Student: The target is the UPF0102 protein SAMN04487908_11372. Its binding site brings together a helix, a neighbouring strand and an aromatic-rich loop at the end of the chain.

The target sequence is: MGSHNELGKIGEEIAAQYLLKKGYKILRRNFFFDKAEIDIIAQKEEDTVVIVEVKTRNSDFFGDPQSFVTPGKIKNLVKAANEYIVSNDLDVEVRFDVIAILKNQKTESLQHFENAFYHF

The starting design, a 64-residue minibinder, is: MRFFFRRPGESPEEVVEEYKRYLESGDFTPEERLRILRILIFYAILLDDPDVEFYREYYRRLRQ

The two are predicted to dock like this:
Amino acid sequence: MGSHNELGKIGEEIAAQYLLKKGYKILRRNFFFDKAEIDIIAQKEEDTVVIVEVKTRNSDFFGDPQSFVTPGKIKNLVKAANEYIVSNDLDVEVRFDVIAILKNQKTESLQHFENAFYHF
Amino acid sequence: MRFFFRRPGESPEEVVEEYKRYLESGDFTPEERLRILRILIFYAILLDDPDVEFYREYYRRLRQ
């Protein structure tokens, strides 16, 4: 079975439910533009849109947070975020977060890294 | 606290120029400069502006 794709879908749903519980609205899921797909676009404060990358693993190690998103991935996400903001005529600051999820038969855990592009 | 929003009709290049002037002015608190830098980094990436590495380094120093 192509469990990589299925695990990713499970992780995205876990992340979406986490964000809703924390008071975010989900504006869009799986927004595709050019070479990038934004997993979740969310909003809690009126002046800020949050671009969320979800990383899901079934093993107990994620590595260094700096390795979650490559420079090329970051550029593609910025291009997609800009398209979303422009096409919806939004006057907002854009924040990039990573949600890292460990999900296996025994464990489900979640770490939320706010402003992930700038802290590494 | 100031909010830094994209103005209607403003090009990415114009945003970079404006926010560079803000950064250079000395008129902003460290927290406000972090916000200015996030905007600069966003548009510098979009534009393939080589100054992005300078803004990232400044951001990291200011955060720490």
């Amino acid at each position: 079975m192509g469990s990589h794709n299925e695990l990713g879908k499970i992780g995205e749903e876990i992340a979406a439910q986490y964000l809703l519980k924390k008071g975010y609205k989900i504006l869009r899921r799986n927004f595709f533009f050019d070479k990038a797909e934004i997993d979740i676009i969310a909003q809690k404060e009126e002046d800020t849109v949050v671009i969320v990358e979800v990383k899901t693993r079934n093993s107990d190690f994620f590595g260094d947070p700096q390795s979650f998103v490559t420079p090329g991935k970051i550029k593609n996400l910025v291009k997609a975020a800009n398209e979303y903001i422009v096409s919806n005529d939004l006057d907002v600051e854009v924040r990039f977060d990573v949600i890292a999820i460990l999900k296996n038969q025994k464990t489900e855990s979640l770490q939320h890294f706010e402003n992930a592009f700038y802290h590494f | 606290m100031r909010f830094f929003f994209r103005r209607p009709g403003e090009s990415p290049e114009e945003v970079v120029e404006e926010y560079k002037r803000y950064l250079e002015s000395g008129d902003f608190t460290p927290e406000e400069r972090l916000r200015i830098l996030r905007i600069l980094i966003f548009y510098a990436i979009l534009l393939d502006d080589p100054d992005v590495e300078f803004y990232r380094e400044y951001y990291r120093r200011l955060r720490q």

How are the designs judged?

Tutor: Every structure and binding effect here is predicted, not measured. Each design is made from the baseline, meaning the best design so far, and compared with it.

Student: The first design is F5→I/R38→L/L46→M/R56→L. Binder loop residue F5 rests on target V92. In the binder's second helix, R38 forms a salt bridge with target E93 and touches Y118, while L46 lies against target V78, K79 and N82. R56, in the third helix, grazes target I74 and F117. What happens?

Tutor: Computed binding goes down. I5 makes a backbone hydrogen bond with target V92 and touches V94, but L38 keeps only Y118, M46 keeps only N82, and L56 has no lasting contact. The lost salt bridge and reduced helix packing may both contribute.

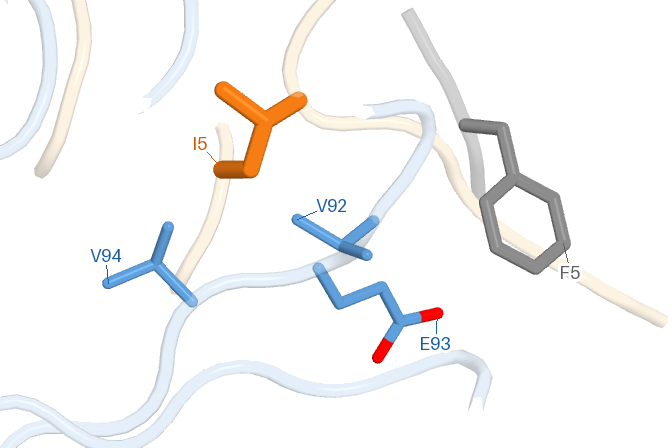
F5→I near target V92, E93 and V94, with the old binder laid onto the new pose, the old side chain gray, the new one orange and target residues blue. These views use one predicted model apiece and draw its polar contacts as dashes; the text counts only contacts that most of the models share.

Student: What about F4→Y/R35→Y/L46→Q/D48→G? Binder F4, in a loop, and R35, in the second helix, both brush target E93. L46 covers the target helix, and loop residue D48 pairs with target K75.

Tutor: That is a large predicted loss. The binder has no reliable placement, so its new contacts are unknown. Polar glutamine may suit target V78 poorly, but the other mutations could matter as much.

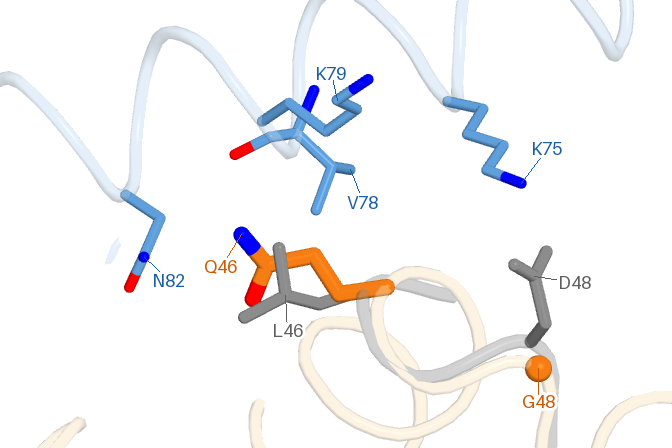
L46→Q/D48→G laid onto the baseline pose, beside target K75, V78, K79 and N82.

Student: And R38→L alone, replacing the arginine that reaches target E93 and Y118?

Tutor: It underperforms in silico. L38 only skims target N115 and Y118. Leucine is shorter and uncharged, so it probably gives up both the attraction to E93 and the reach to lie along Y118.

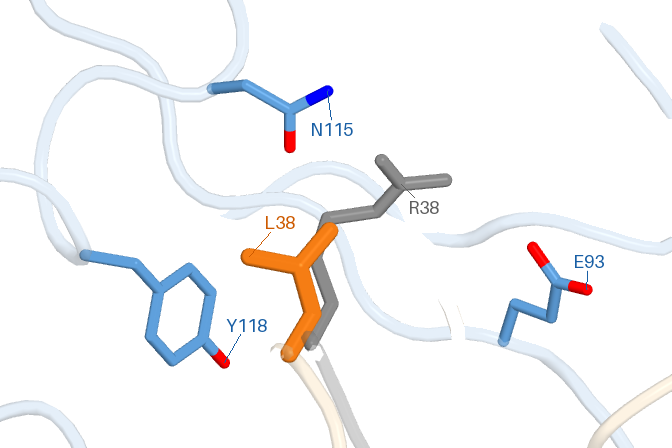
R38→L with target E93, N115 and Y118.

Student: F42→Y adds a hydroxyl to a second-helix ring that sits among target V78, A81, N82, V94 and F96. How does it fare?

Tutor: The mutation is expected to hurt. Y42 keeps most of that packing and hydrogen-bonds to target N82, including its backbone, but loses A81. The new bonds apparently do not repay the cost of fitting a polar group into a largely hydrophobic pocket.

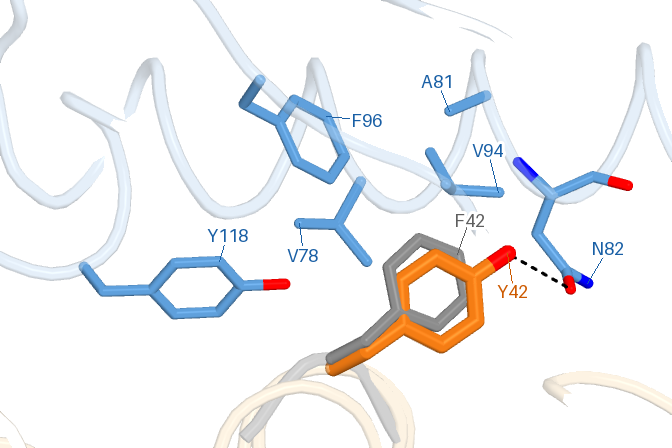
F42→Y among target V78, A81, N82, V94, F96 and Y118.

Student: What does F5→H do to the loop position resting on target V92?

Tutor: Computed binding is about unchanged, and the starting design remains the baseline. H5 touches target V92, E93 and V94, while binder R35 gains a salt bridge with target D47. The extra contacts bring no clear benefit, perhaps because histidine is more polar and costlier to bury.

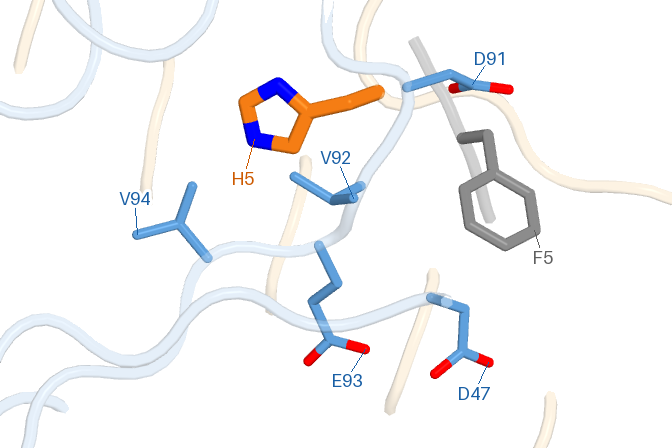
F5→H with target D47, D91, V92, E93 and V94.

Student: Next is F4→P, where the phenylalanine makes only glancing contact with target E93.

Tutor: This gives a predicted gain and becomes the baseline. P4 has no persistent target contact, so its contacts do not explain the result. Proline restricts the backbone and might hold the loop in a useful shape.

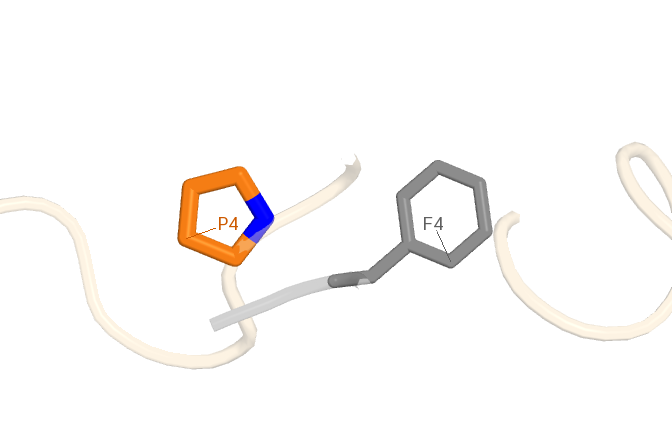
F4→P, with no target residue close enough to be drawn.

Student: With P4 carried forward, consider R35→K/L46→A/D48→P/Y59→R. Binder R35 now pairs with target E93, L46 meets V78, K79 and N82, D48 pairs with K75, and third-helix Y59 leans on Y118.

Tutor: Computed binding goes down sharply, and the pose shifts. K35 and P48 lose the salt bridges, A46 no longer reaches target V78, and R59 hydrogen-bonds to the backbone of target F120. Binder R38 and I41 also leave target Y118, and F42 leaves F96. That widespread loss of packing is a plausible cause, though no single mutation can be blamed.

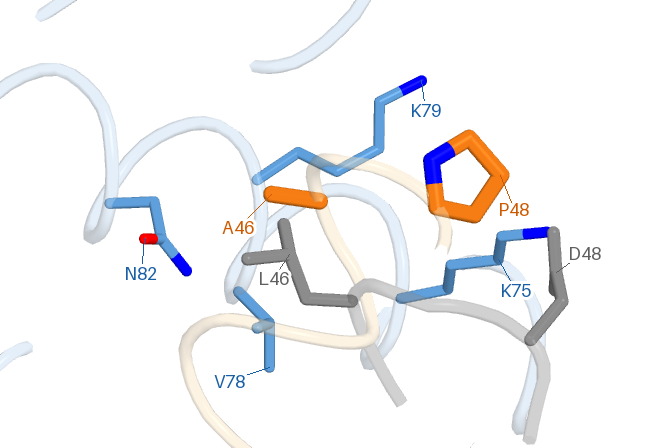
L46→A/D48→P beside target K75, V78, K79 and N82.

Student: How about T29→S/I36→L/I45→E/R56→Y? Binder T29 and I36 have no regular target contact. Second-helix I45 lies on target K75 and V78, and R56 touches target F120 and hydrogen-bonds to its backbone.

Tutor: It underperforms badly in silico. S29 and L36 stay out of contact, E45 meets target I74 and V78, and Y56 rests on Y118 instead of F120. Placing a charge against hydrophobic side chains is probably costly, as may be losing the backbone bond.

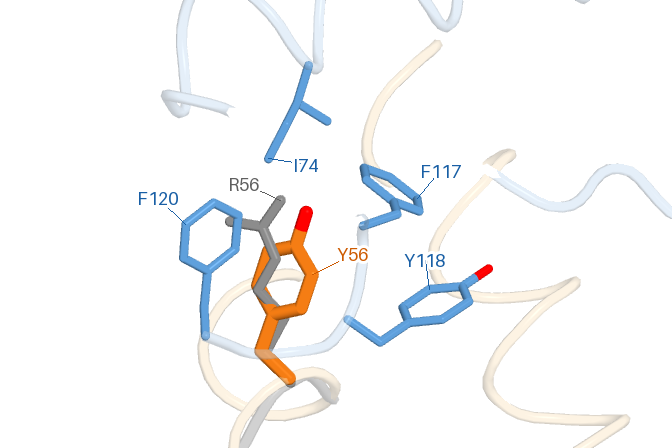
R56→Y with target I74, F117, Y118 and F120.

Student: Then comes F5→M/R38→I/L46→H/Y59→H. In this baseline, F5 spans target V92, E93 and V94, R38 engages E93 and Y118, L46 covers the target helix, and Y59 touches Y118.

Tutor: The predicted loss is large, and no dependable bound structure emerges. Isoleucine cannot keep the E93 salt bridge, which echoes R38→L, but the effects of these mutations cannot be separated.

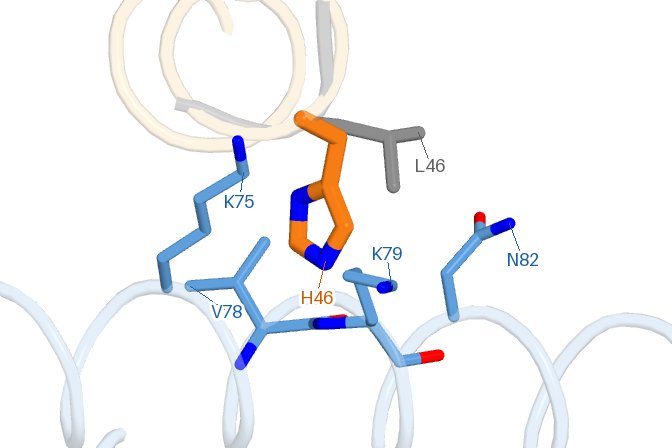
L46→H laid onto the baseline pose, near target K75, V78, K79 and N82.

Student: Binder loop residue R6 touches target I85, pairs with D89 and hydrogen-bonds to the L90 backbone. What follows from R6→W?

Tutor: Computed binding goes down. W6 lies against target V86 and D89 without either polar interaction. This edge of the site seems to prefer a flexible, positive hydrogen-bond donor to a bulky ring.

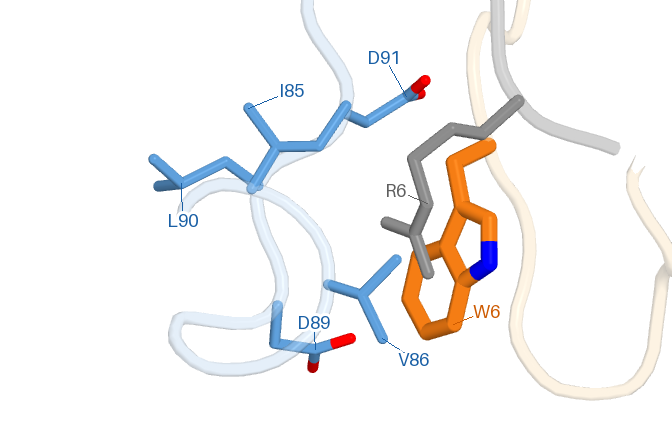
R6→W with target I85, V86, D89, L90 and D91.

Student: R38→K swaps one positive side chain for another, where arginine lies against target E93 and Y118 and pairs with E93. What is the result?

Tutor: It is expected to hurt. K38 keeps the salt bridge, and its backbone hydrogen-bonds to target Y118, but the packing against both residues goes. Charge alone seems insufficient, and arginine's broad, flat tip probably adds useful surface.

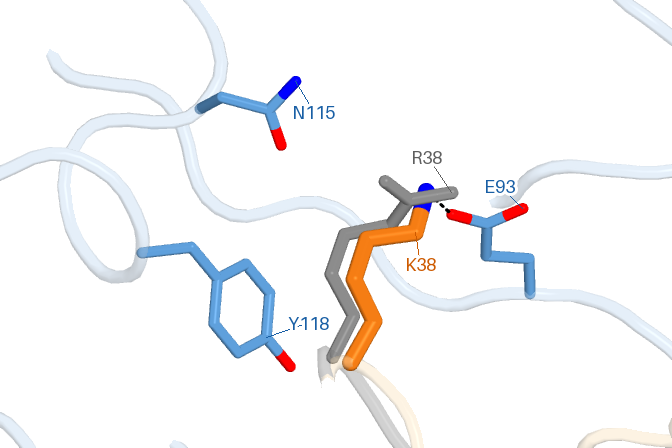
R38→K beside target E93, N115 and Y118.

Student: And L46→K, at the leucine facing target V78, K79 and N82?

Tutor: That brings a large predicted loss, with no trustworthy pose. Lysine would put a positive charge beside target K79 and hydrophobic V78, so repulsion and poorer packing are likely reasons.

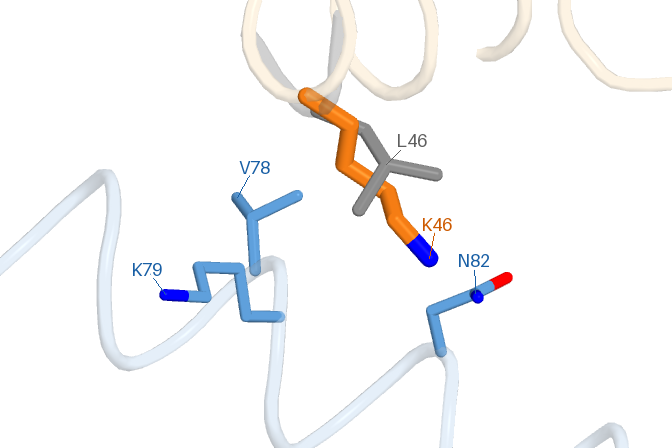
L46→K laid onto the baseline pose, with target V78, K79 and N82.

Student: What about M1→P/P8→K/L46→W/D48→P? Binder loop residues M1 and P8 have no lasting target contact, L46 faces that same patch, and D48 pairs with target K75.

Tutor: It outperforms the baseline in silico, and all four mutations carry forward. The pose shifts, with W46 covering target V78, K79 and N82, K8 grazing V86, and neither new proline in steady contact. Binder F5 gains target I85, R6 gains V86 and R35 bonds to the V92 backbone, though some packing elsewhere is lost. Tryptophan's broad face may cover the helix better, but its contribution is not isolated. The K75 salt bridge is evidently dispensable in this combination.

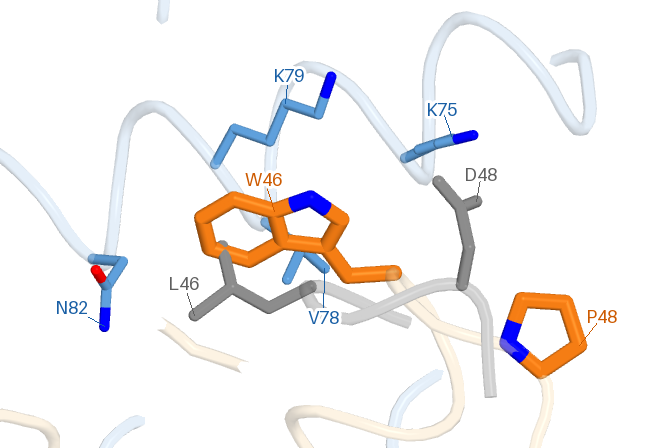
L46→W/D48→P with target K75, V78, K79 and N82.

Student: From that baseline comes R2→F/R6→W/K8→L/F42→R. Binder R2 has no regular partner, R6 now engages target N82, E83 and V86, and K8 brushes V86. F42 nestles among target V78, N82, V94, F96 and Y118.

Tutor: Computed binding goes down steeply, leaving the binder's placement uncertain. Arginine in the hydrophobic pocket is a likely cause, although R6→W also carries a predicted loss by itself on the earlier baseline.

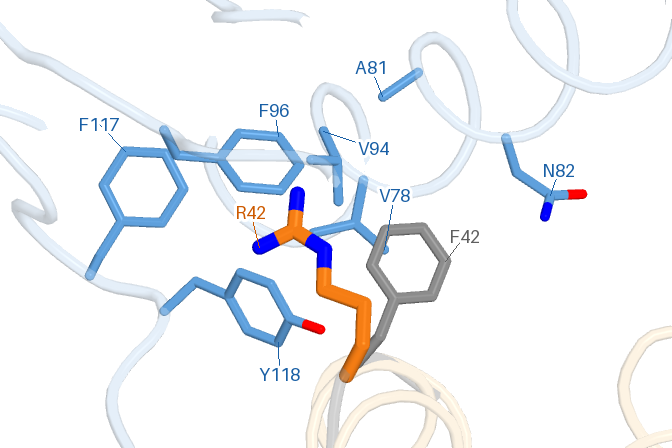
F42→R laid onto the baseline pose, among target V78, A81, N82, V94, F96, F117 and Y118.

Student: How does R2→L/I39→Q/I45→R/W46→Q fare? Binder R2 is still without a partner, second-helix I39 skims target Y118, I45 sits on V78 and Y118, and W46 covers V78, K79 and N82.

Tutor: It is expected to hurt greatly, and there is no reliable pose to inspect. Three hydrophobic side chains become polar or charged, which plausibly spoils the binding face of the second helix.

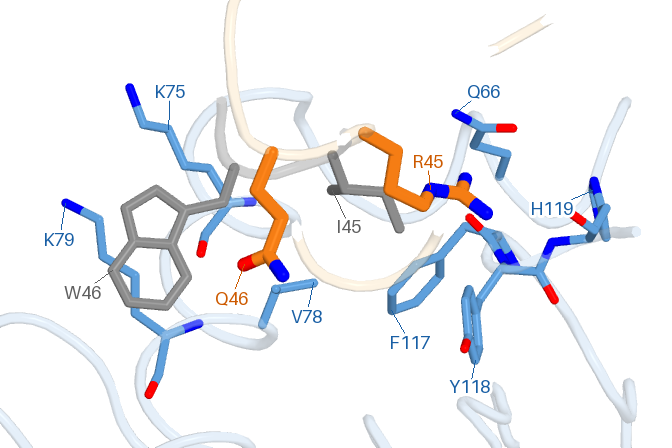
I45→R/W46→Q laid onto the baseline pose, near target residues including V78, K79 and Y118.

Student: Consider R2→S/K8→M/R38→T/R60→K. Binder R2 lacks steady contact, K8 grazes target V86, and third-helix R60 grazes F120. R38 pairs with target E93, touches F120 and hydrogen-bonds through its backbone to Y118.

Tutor: This design underperforms by a wide margin in silico, and its bound arrangement is unresolved. R38→T is the natural suspect, since threonine is short, uncharged and less suited to helices, but it is not tested alone.

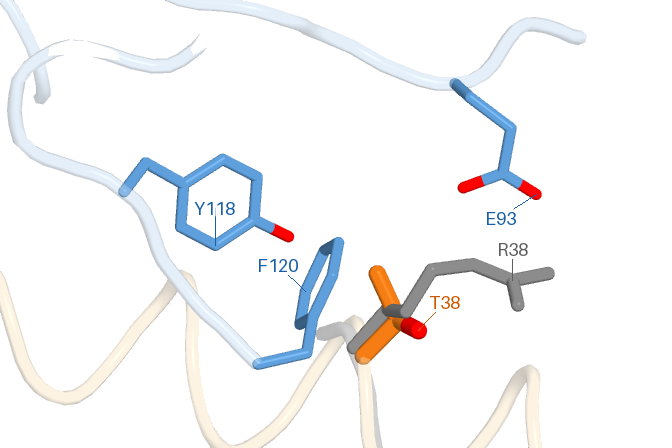
R38→T laid onto the baseline pose, with target E93, Y118 and F120.

Student: What of S11→T, at a binder loop position with no persistent target contact?

Tutor: It is a large predicted loss. T11 has no steady contact either, so nothing local explains it. Elsewhere, binder F5 loses target V94, R6 loses its bond to N82 and R38 loses packing against E93, while contacts with target H119 and A81 appear. The added methyl group might reshape the loop, but that is conjecture.

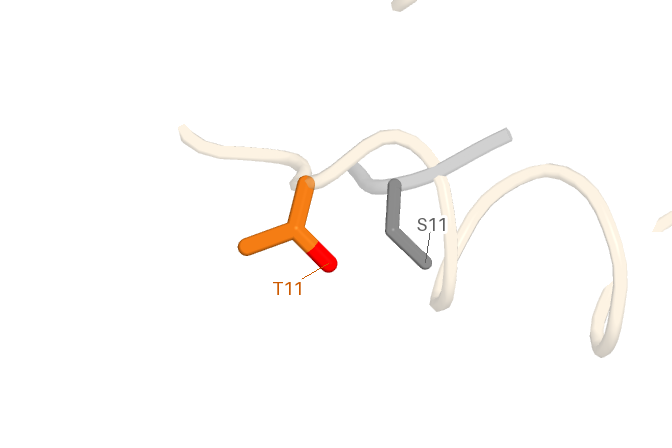
S11→T, with no target residue near enough to be shown.

Student: Which design is best overall?

Tutor: The one carrying M1→P/F4→P/P8→K/L46→W/D48→P. It shows a large predicted gain over the start, and its interface is modelled with confidence.

Its sequence is: PRFPFRRKGESPEEVVEEYKRYLESGDFTPEERLRILRILIFYAIWLPDPDVEFYREYYRRLRQ

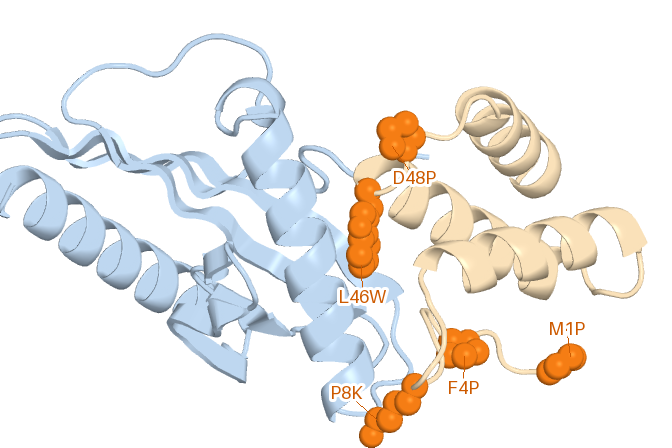
The whole final complex, with the target pale blue, the binder pale orange and side chains that differ from the start as orange spheres.

Student: So what does this target want from a binder?

Tutor: The predictions favor a hydrophobic face on the binder's second helix. F42 fills the pocket around target V78, V94 and F96, I41 and I45 meet target Y118, and a large hydrophobic residue at 46, tryptophan in the best design, covers target V78, K79 and N82. Nearby, binder Y43 hydrogen-bonds to target N82, Y59 rests on F120, and F5 touches I85 and V94.

Around that face they favor arginines. Binder R35 and R38 pair with target E93, R6 pairs with E83, and R56 bonds to the H119 backbone. They also favor proline at binder position 4, despite its lack of steady contact.

They disfavor a hydroxyl on binder F42, lysine at 46, tryptophan at 6, threonine at 11 and replacing R38, even with lysine. Charges at 42 and 45 also look unfavorable, though that evidence comes only from combined mutations.